# Nanobody side chains at the surface of a cupin domain

Our target was the (S)-ureidoglycine aminohydrolase cupin domain-containing protein.

Target sequence: MAGAVEERLGIKIERNPSEARLSELGIRSWPTWGCEVSEFPWTYSGTETCYLIRGKVKVTPAGETDSVEFGAGDLVIFPDGMSCTWKVSEAVHKHYRFD

Starting nanobody, numbered sequentially along the chain: EVQLVESGGGLVQAGGSLRLFCAASGFTISDYNMAWLRQAPGKRREWVAYIMKAGASAYADSVRDRFTISRDNAKNTVSLQMNSLKPEDTAIYFCAATGRDYLYLSDPDGYFEHWGQGTQVTVSS

The predicted pose of the binder on its target:
């Protein structure tokens, strides 16, 4: 459960990583971002790694009918250049870093 | 003096393209999330495109795949490339900035801290 990594539709998810893992990555020193319950298209300029402190999100990559769902406690990686739609069902607060 | 000044608006035929520019002075856009919004006659102001200080962007459904927002922190400018223009895109386009790291597009007038005066885009059929 903790530390499990999956990849779906080009999106990588590590569910509920340990505090030791978060410390190793330096997650809590990264800038934060958030958004309200909403739905919006999004395009990534750079690879984003993010850790959700709060939120519940369903992301549908452009051209797909299937979605990837994630929420609080998940570490998620979005590939550079991906276009998608974010459907936010619980307001988001996350740490993020672009590479 | 903090200012945002838009340029590049004009008249264009449907299917055409325009590129809008927004020049910032009195502050450094590298510390700000930037946006383009528009207001058509008789309508409320709506967001069009948003770009984070880190470079990730978001678009309203109505302009998805047709418009591209970009930022040039070295020149202190933001631009909006508008392709495949439709008569429905006719509006005054505004550049806006916020230092807040929370997206709140349901009330943009209260969210963005700095606004330009706007530039008119008219798309003829």
């Amino acid at each position: 459960m903790a530390g499990a990594v999956e990849e779906r539709l080009g999106i990588k998810i590590e569910r509920n990583p340990s505090e030791a893992r978060l410390s190793e990555l330096g997650i809590r020193s990264w800038p934060t971002w958030g958004c309200e319950v909403s739905e919006f298209p999004w395009t990534y300029s750079g690879t984003e790694t993010c850790y959700l402190i709060r939120g519940k999100v369903k992301v549908t990559p452009a051209g797909e009918t299937d979605s990837v769902e994630f929420g609080a406690g998940d570490l998620v990686i979005f590939p550079d250049g991906m276009s998608c739609t974010w459907k936010v069902s619980e307001a988001v607060h996350k740490h993020y870093r672009f590479d | 003096e903090v200012q945002l000044v838009e340029s590049g608006g004009g008249l264009v035929q449907a299917g055409g393209s325009l590129r809008l520019f927004c020049a910032a002075s009195g502050f450094t856009i590298s510390d700000y999330n930037m946006a383009w919004l528009r207001q058509a006659p008789g309508k409320r102001r709506e967001w069009v495109a948003y770009i984070m200080k880190a470079g990730a962007s978001a678009y309203a459904d109505s302009v998805r795949d047709r418009f591209t927002i970009s930022r040039d922190n070295a020149k202190n400018t933001v631009s909006l490339q508008m392709n495949s223009l439709k008569p429905e895109d006719t509006a005054i386009y505004f550049c806006a900035a916020t230092g807040r790291d929370y997206l709140y597009l349901s009330d943009p007038d209260g969210y963005f801290e700095h606004w330009g005066q706007g530039t008119q885009v008219t798309v003829s059929s």

All the structures and binding outcomes here came from computation, and none was measured.

## The CDR2 and CDR3 loops

We began with two changes to the binder: valine in place of Met52 and leucine in place of Tyr102. Met52, in CDR2, lay against target Trp33, Trp42 and Tyr96. Tyr102, in CDR3, covered target Gly34 through Glu36 and hydrogen-bonded to the Glu36 backbone. The candidate ranked worse. It had no reliable pose, and neither change could be singled out.

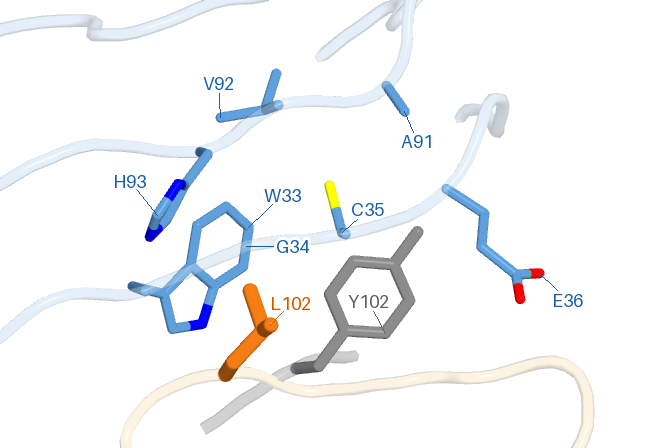
Leucine in place of Tyr102 near target Gly34, Cys35 and Glu36, with the old side chain gray, the new one orange and the target blue. The close-ups each come from a single predicted structure, whose polar contacts are dashed; the discussion ignores those that don't recur across predictions.

Next came isoleucine in place of Tyr59, which grazed target Pro41, with threonine in place of Asp101, which rested on target Trp33 and made a backbone hydrogen bond to Gly34. This ranked better and became the working design. Ile59 still only grazed Pro41, while Thr101 kept the bond but left Trp33. Between the backbones, binder Gly55 gained a bond to target Ser45, and binder Leu103 lost one to target Glu36. This comparison alone could not say which change helped.

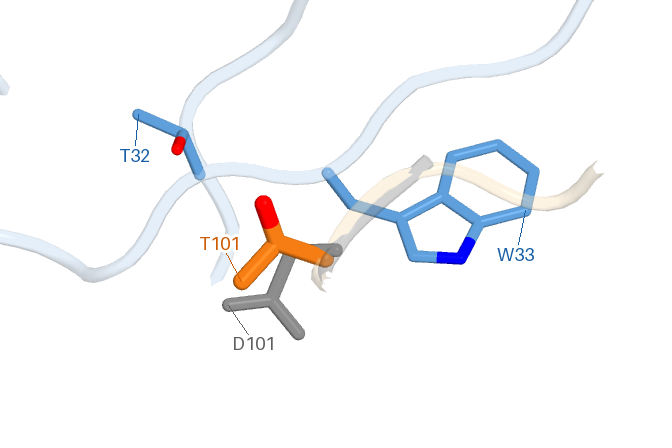
Threonine in place of Asp101, beside target Thr32 and Trp33.

What about phenylalanine in place of Leu103? The leucine sat against target Trp33 and Phe40, its backbone bonded to Gly34. The ranking hardly moved, so leucine stayed. The ring kept those contacts and reached target Trp42 as well, to no evident benefit.

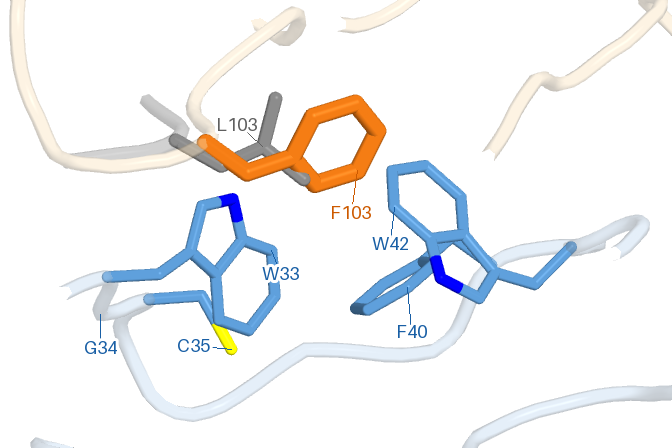
Phenylalanine in place of Leu103, among target Trp33, Phe40 and Trp42.

Valine in place of Gly55 altered the residue bonded to the backbone of target Ser45. This candidate was expected to be a much weaker binder and could not be placed with confidence. Glycine allows backbone shapes that valine resists, and the loop may have needed one.

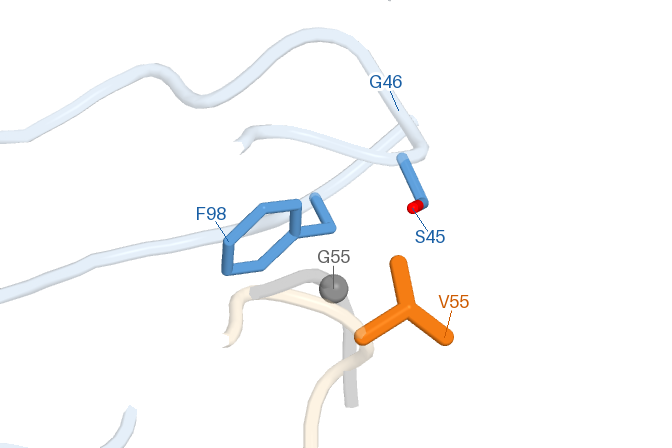
Valine in place of Gly55, near target Ser45, Gly46 and Phe98.

Back in CDR3 came histidine in place of Leu103, the neighbor of target Trp33 and Phe40. It ranked far worse, with no dependable pose. Since phenylalanine had been tolerated, the likely trouble was histidine's polarity against these aromatic rings.

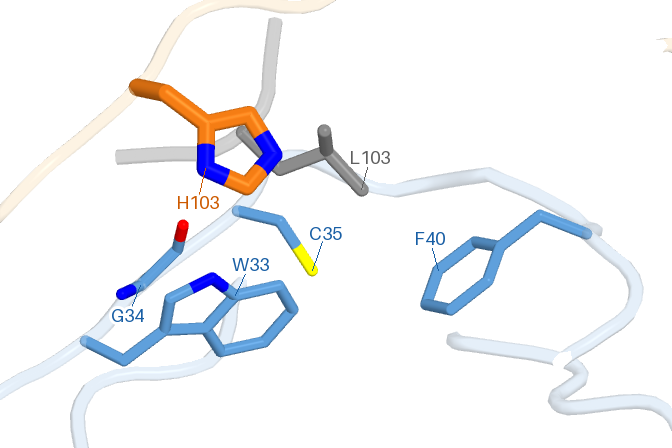
Histidine in place of Leu103, near target Trp33 and Phe40.

Another candidate put tyrosine in place of Leu103 at that same patch, with valine in place of Ala56, which lay on target Trp42. The pair was predicted to destabilize the complex greatly, and its pose was uncertain. Burying tyrosine's hydroxyl could have been costly, as could the valine's bulk.

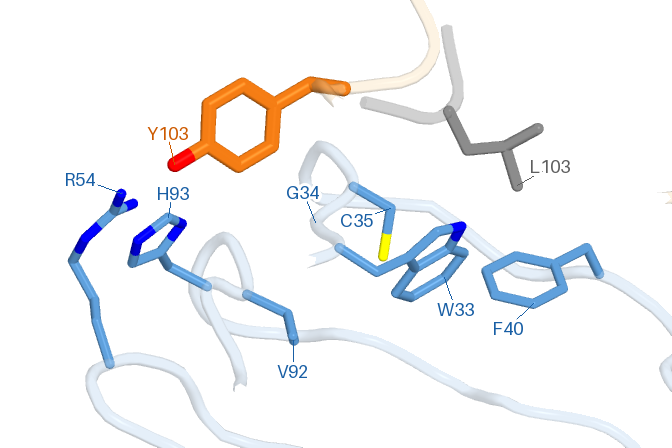
Tyrosine in place of Leu103, overlaid on the earlier design's pose near target Trp33, Cys35 and Phe40.

Farther along CDR3, we had proline in place of Ser106, which only brushed target Glu36. The result ranked worse. Proline made no lasting target contact, and it may have constrained the loop while removing a hydroxyl able to reach the glutamate.

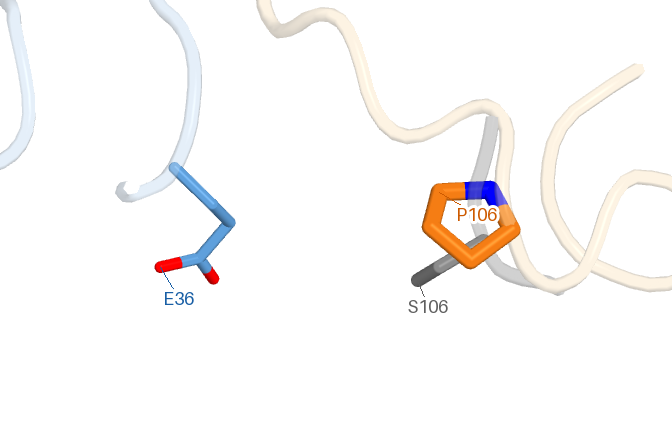
Proline in place of Ser106, with target Glu36.

## Around target Pro41 and Trp42

The next candidate combined histidine in place of Ala56 with glutamine in place of Tyr102. The old residues touched target Trp42 and Gly34, respectively. A much weaker binder was predicted. Crowding at position 56 was plausible, but there was no trustworthy pose to check.

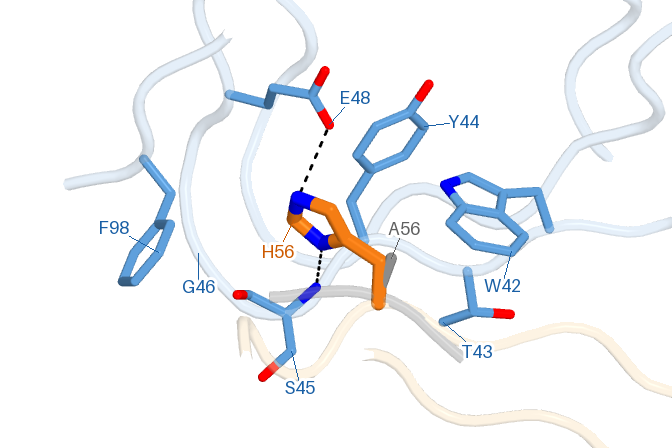
Histidine in place of Ala56, near target Trp42, Tyr44 and Phe98.

Then came leucine in place of Met52, which contacted target Trp33, Trp42 and Tyr96, together with glycine in place of Ala54, which just reached target Phe98. This ranked far worse and yielded no clear pose. Branched leucine may have fitted the rings less well than flexible methionine, or glycine may have loosened the loop.

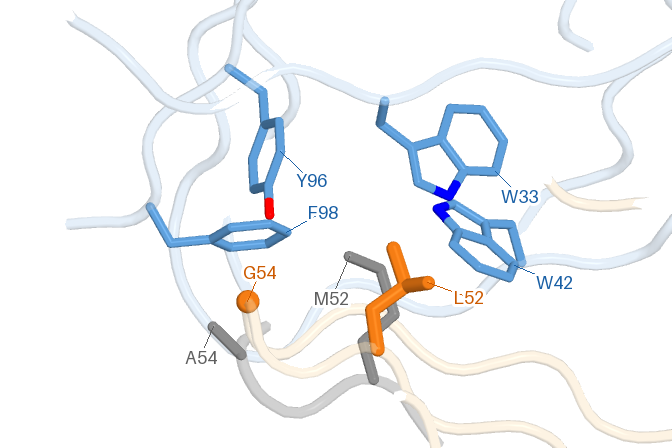
Leucine in place of Met52 and glycine in place of Ala54, with target Trp33, Trp42, Tyr96 and Phe98.

Leucine in place of Met52 appeared again at those three rings, now with tyrosine in place of Ile59, at the edge of target Pro41. The prediction was a strongly destabilized complex. The pose was unresolved, and either change could have been responsible.

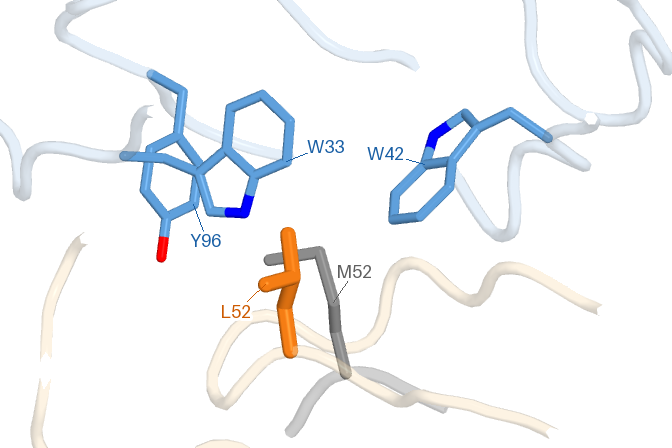
Leucine in place of Met52, among target Trp33, Trp42 and Tyr96.

We then saw tyrosine in place of Ile59 alone, restoring the starting residue beside target Pro41. It ranked far worse, without a reliable pose. Isoleucine therefore mattered, though its faint contact did not explain why. It also meant that we could not pin the previous result on Leu52.

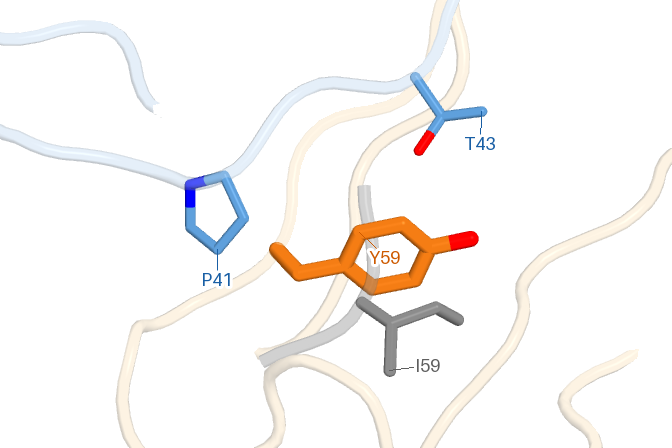
Tyrosine in place of Ile59, near target Pro41 and Thr43.

## Along the strand at target Gly34

The following candidate had aspartate in place of Thr101 and phenylalanine in place of Leu103. Both old residues made backbone bonds to target Gly34, and the leucine also touched Trp33 and Phe40. It ranked about level with the working design and was not kept. Both bonds survived, and the phenylalanine added a contact with target Cys35.

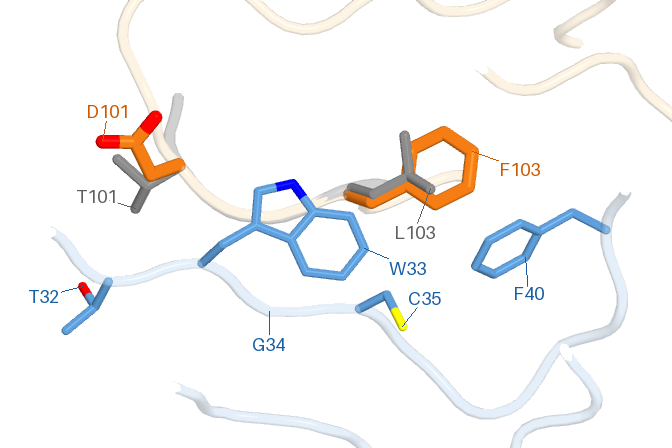
Aspartate in place of Thr101 and phenylalanine in place of Leu103, near target Trp33, Gly34, Cys35 and Phe40.

And aspartate in place of Thr101 by itself, opposite target Gly34? That was predicted to stabilize the complex, and it was carried forward. The backbone bond was unchanged, so the contacts offered no explanation. The working design now differed from the start only by Ile59, which thus earned the credit for the earlier gain. We also learned that, alongside Asp101, leucine was preferred to phenylalanine at 103.

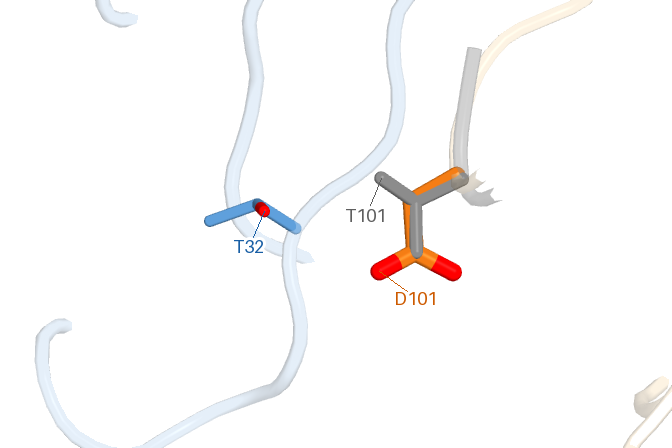
Aspartate in place of Thr101, beside target Thr32.

## The Trp42 and Phe98 patch and the neighboring strand

Valine in place of Ala56, which rested on target Trp42, now came alone. It was expected to give a weaker binder. Valine touched target Trp42, Tyr44 and Phe98, and binder Ala54 settled on Phe98, but binder Met52 lost target Tyr96. The added bulk may have shifted the loop out of its better fit.

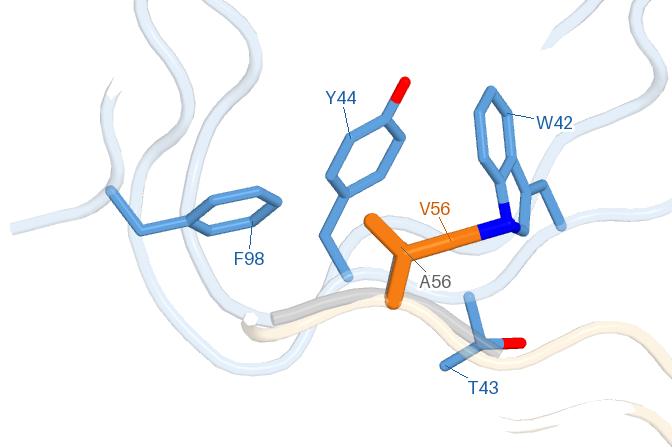
Valine in place of Ala56, among target Trp42, Tyr44 and Phe98.

Next were lysine in place of Ser57 and serine in place of Asp101, whose backbones bonded to target Thr43 and Gly34, respectively. The candidate ranked far worse. Both bonds persisted, and binder Ala54 and Ala56 gained packing against target Phe98. However, the hydrogen bonds from binder Gly55 to target Ser45 and from binder Ser106 to target Glu36 disappeared. Those losses may have outweighed the packing, whichever change caused them.

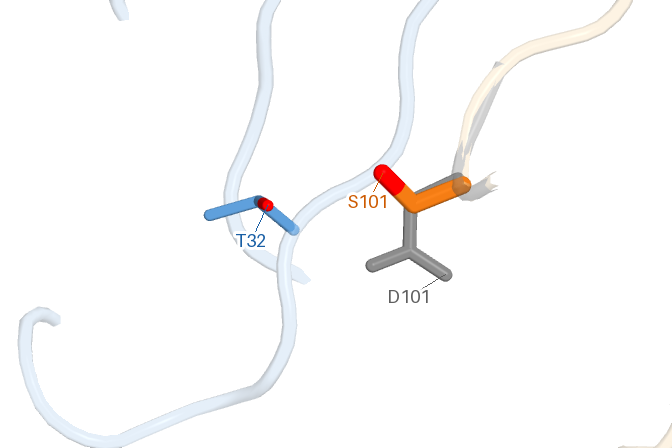
Serine in place of Asp101, beside target Thr32.

Another pairing put serine in place of Ala56, on target Trp42, and threonine in place of Asp101, bonded to target Gly34. Much weaker binding was predicted, although both contacts remained. Ser56 bonded to the target Ser45 backbone and, like binder Ala54, pressed against Phe98, while binder Tyr102 bonded to the target Cys35 backbone. Yet Gly55 again lost its bond to Ser45, which may have compounded the disadvantage already seen for threonine.

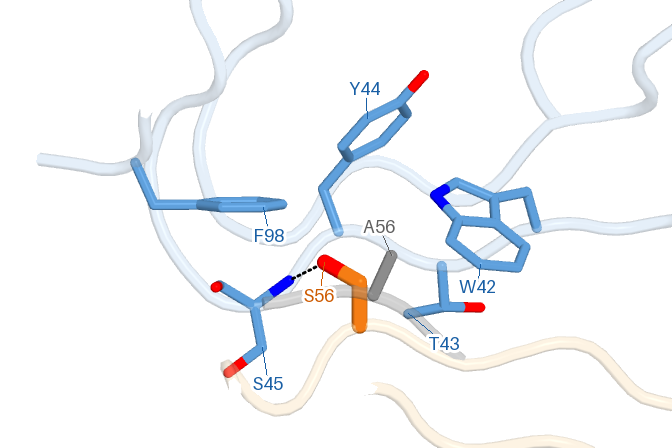
Serine in place of Ala56, near target Trp42, Ser45 and Phe98.

Then we had isoleucine in place of Ala54, which skimmed target Phe98, and asparagine in place of Tyr102, which lay on target Gly34. This ranked better, and both changes entered the working design. Ile54 nestled against Phe98 and Asn102 stayed on Gly34, though binder Met52 lost target Tyr96. Better hydrophobic cover of Phe98 was a plausible reason, but neither change was tested alone.

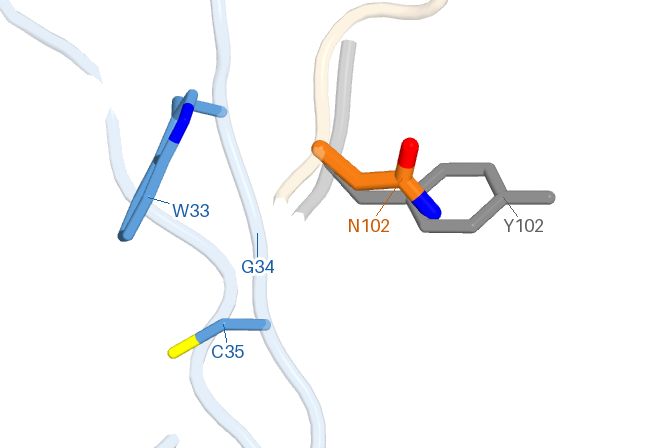
Asparagine in place of Tyr102, beside target Trp33, Gly34 and Cys35.

From there came valine in place of Met52, now resting on target Trp42, with threonine in place of Asn102, on target Gly34. These were predicted to destabilize the complex severely, and no credible pose emerged. Valine may have been too short to reach the tryptophan, though threonine could also have contributed.

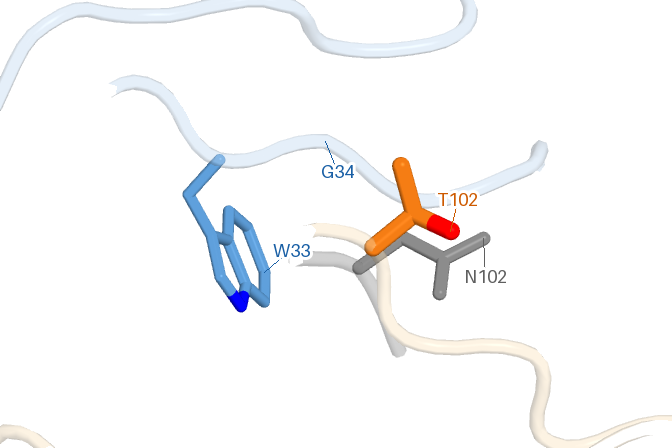
Threonine in place of Asn102, beside target Trp33 and Gly34.

## The interface as a whole

The best design carried isoleucine in place of Ala54, isoleucine in place of Tyr59 and asparagine in place of Tyr102. It ranked far better than the start, with a confidently predicted interface.

Its sequence: EVQLVESGGGLVQAGGSLRLFCAASGFTISDYNMAWLRQAPGKRREWVAYIMKIGASAIADSVRDRFTISRDNAKNTVSLQMNSLKPEDTAIYFCAATGRDNLYLSDPDGYFEHWGQGTQVTVSS

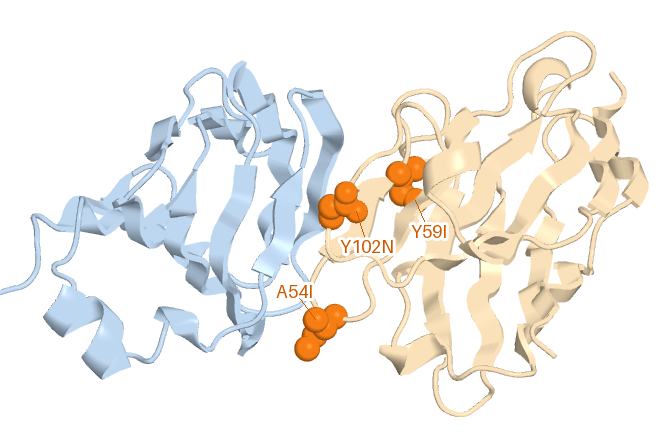
The whole final complex, with the target pale blue, the binder pale orange and the side chains that differ from the start as orange spheres.

So what did this target want? The predictions favored hydrophobic side chains on its aromatic rings: binder Tyr50, Met52, Ala56 and Ala58 on target Trp42, Ile54 on Phe98, and Leu103 among Trp33, Phe40 and Trp42. They also favored isoleucine over tyrosine at binder position 59, despite little contact there.

Around that packing, the favored design kept backbone hydrogen bonds from binder Gly55 to target Ser45, Ser57 to Thr43, and both Asp101 and Leu103 to Gly34. Binder Asn102 lay on target Gly34, while Tyr104 touched target Glu36 and Ser106 hydrogen-bonded to it.

In the binder, the predictions argued against valine at 55 or 56, polar histidine at 103, threonine at 101 and proline at 106. Every candidate that replaced Met52 also ranked lower, though each carried a second change. Extra contacts alone were no guide, since several candidates gained them and ranked no better.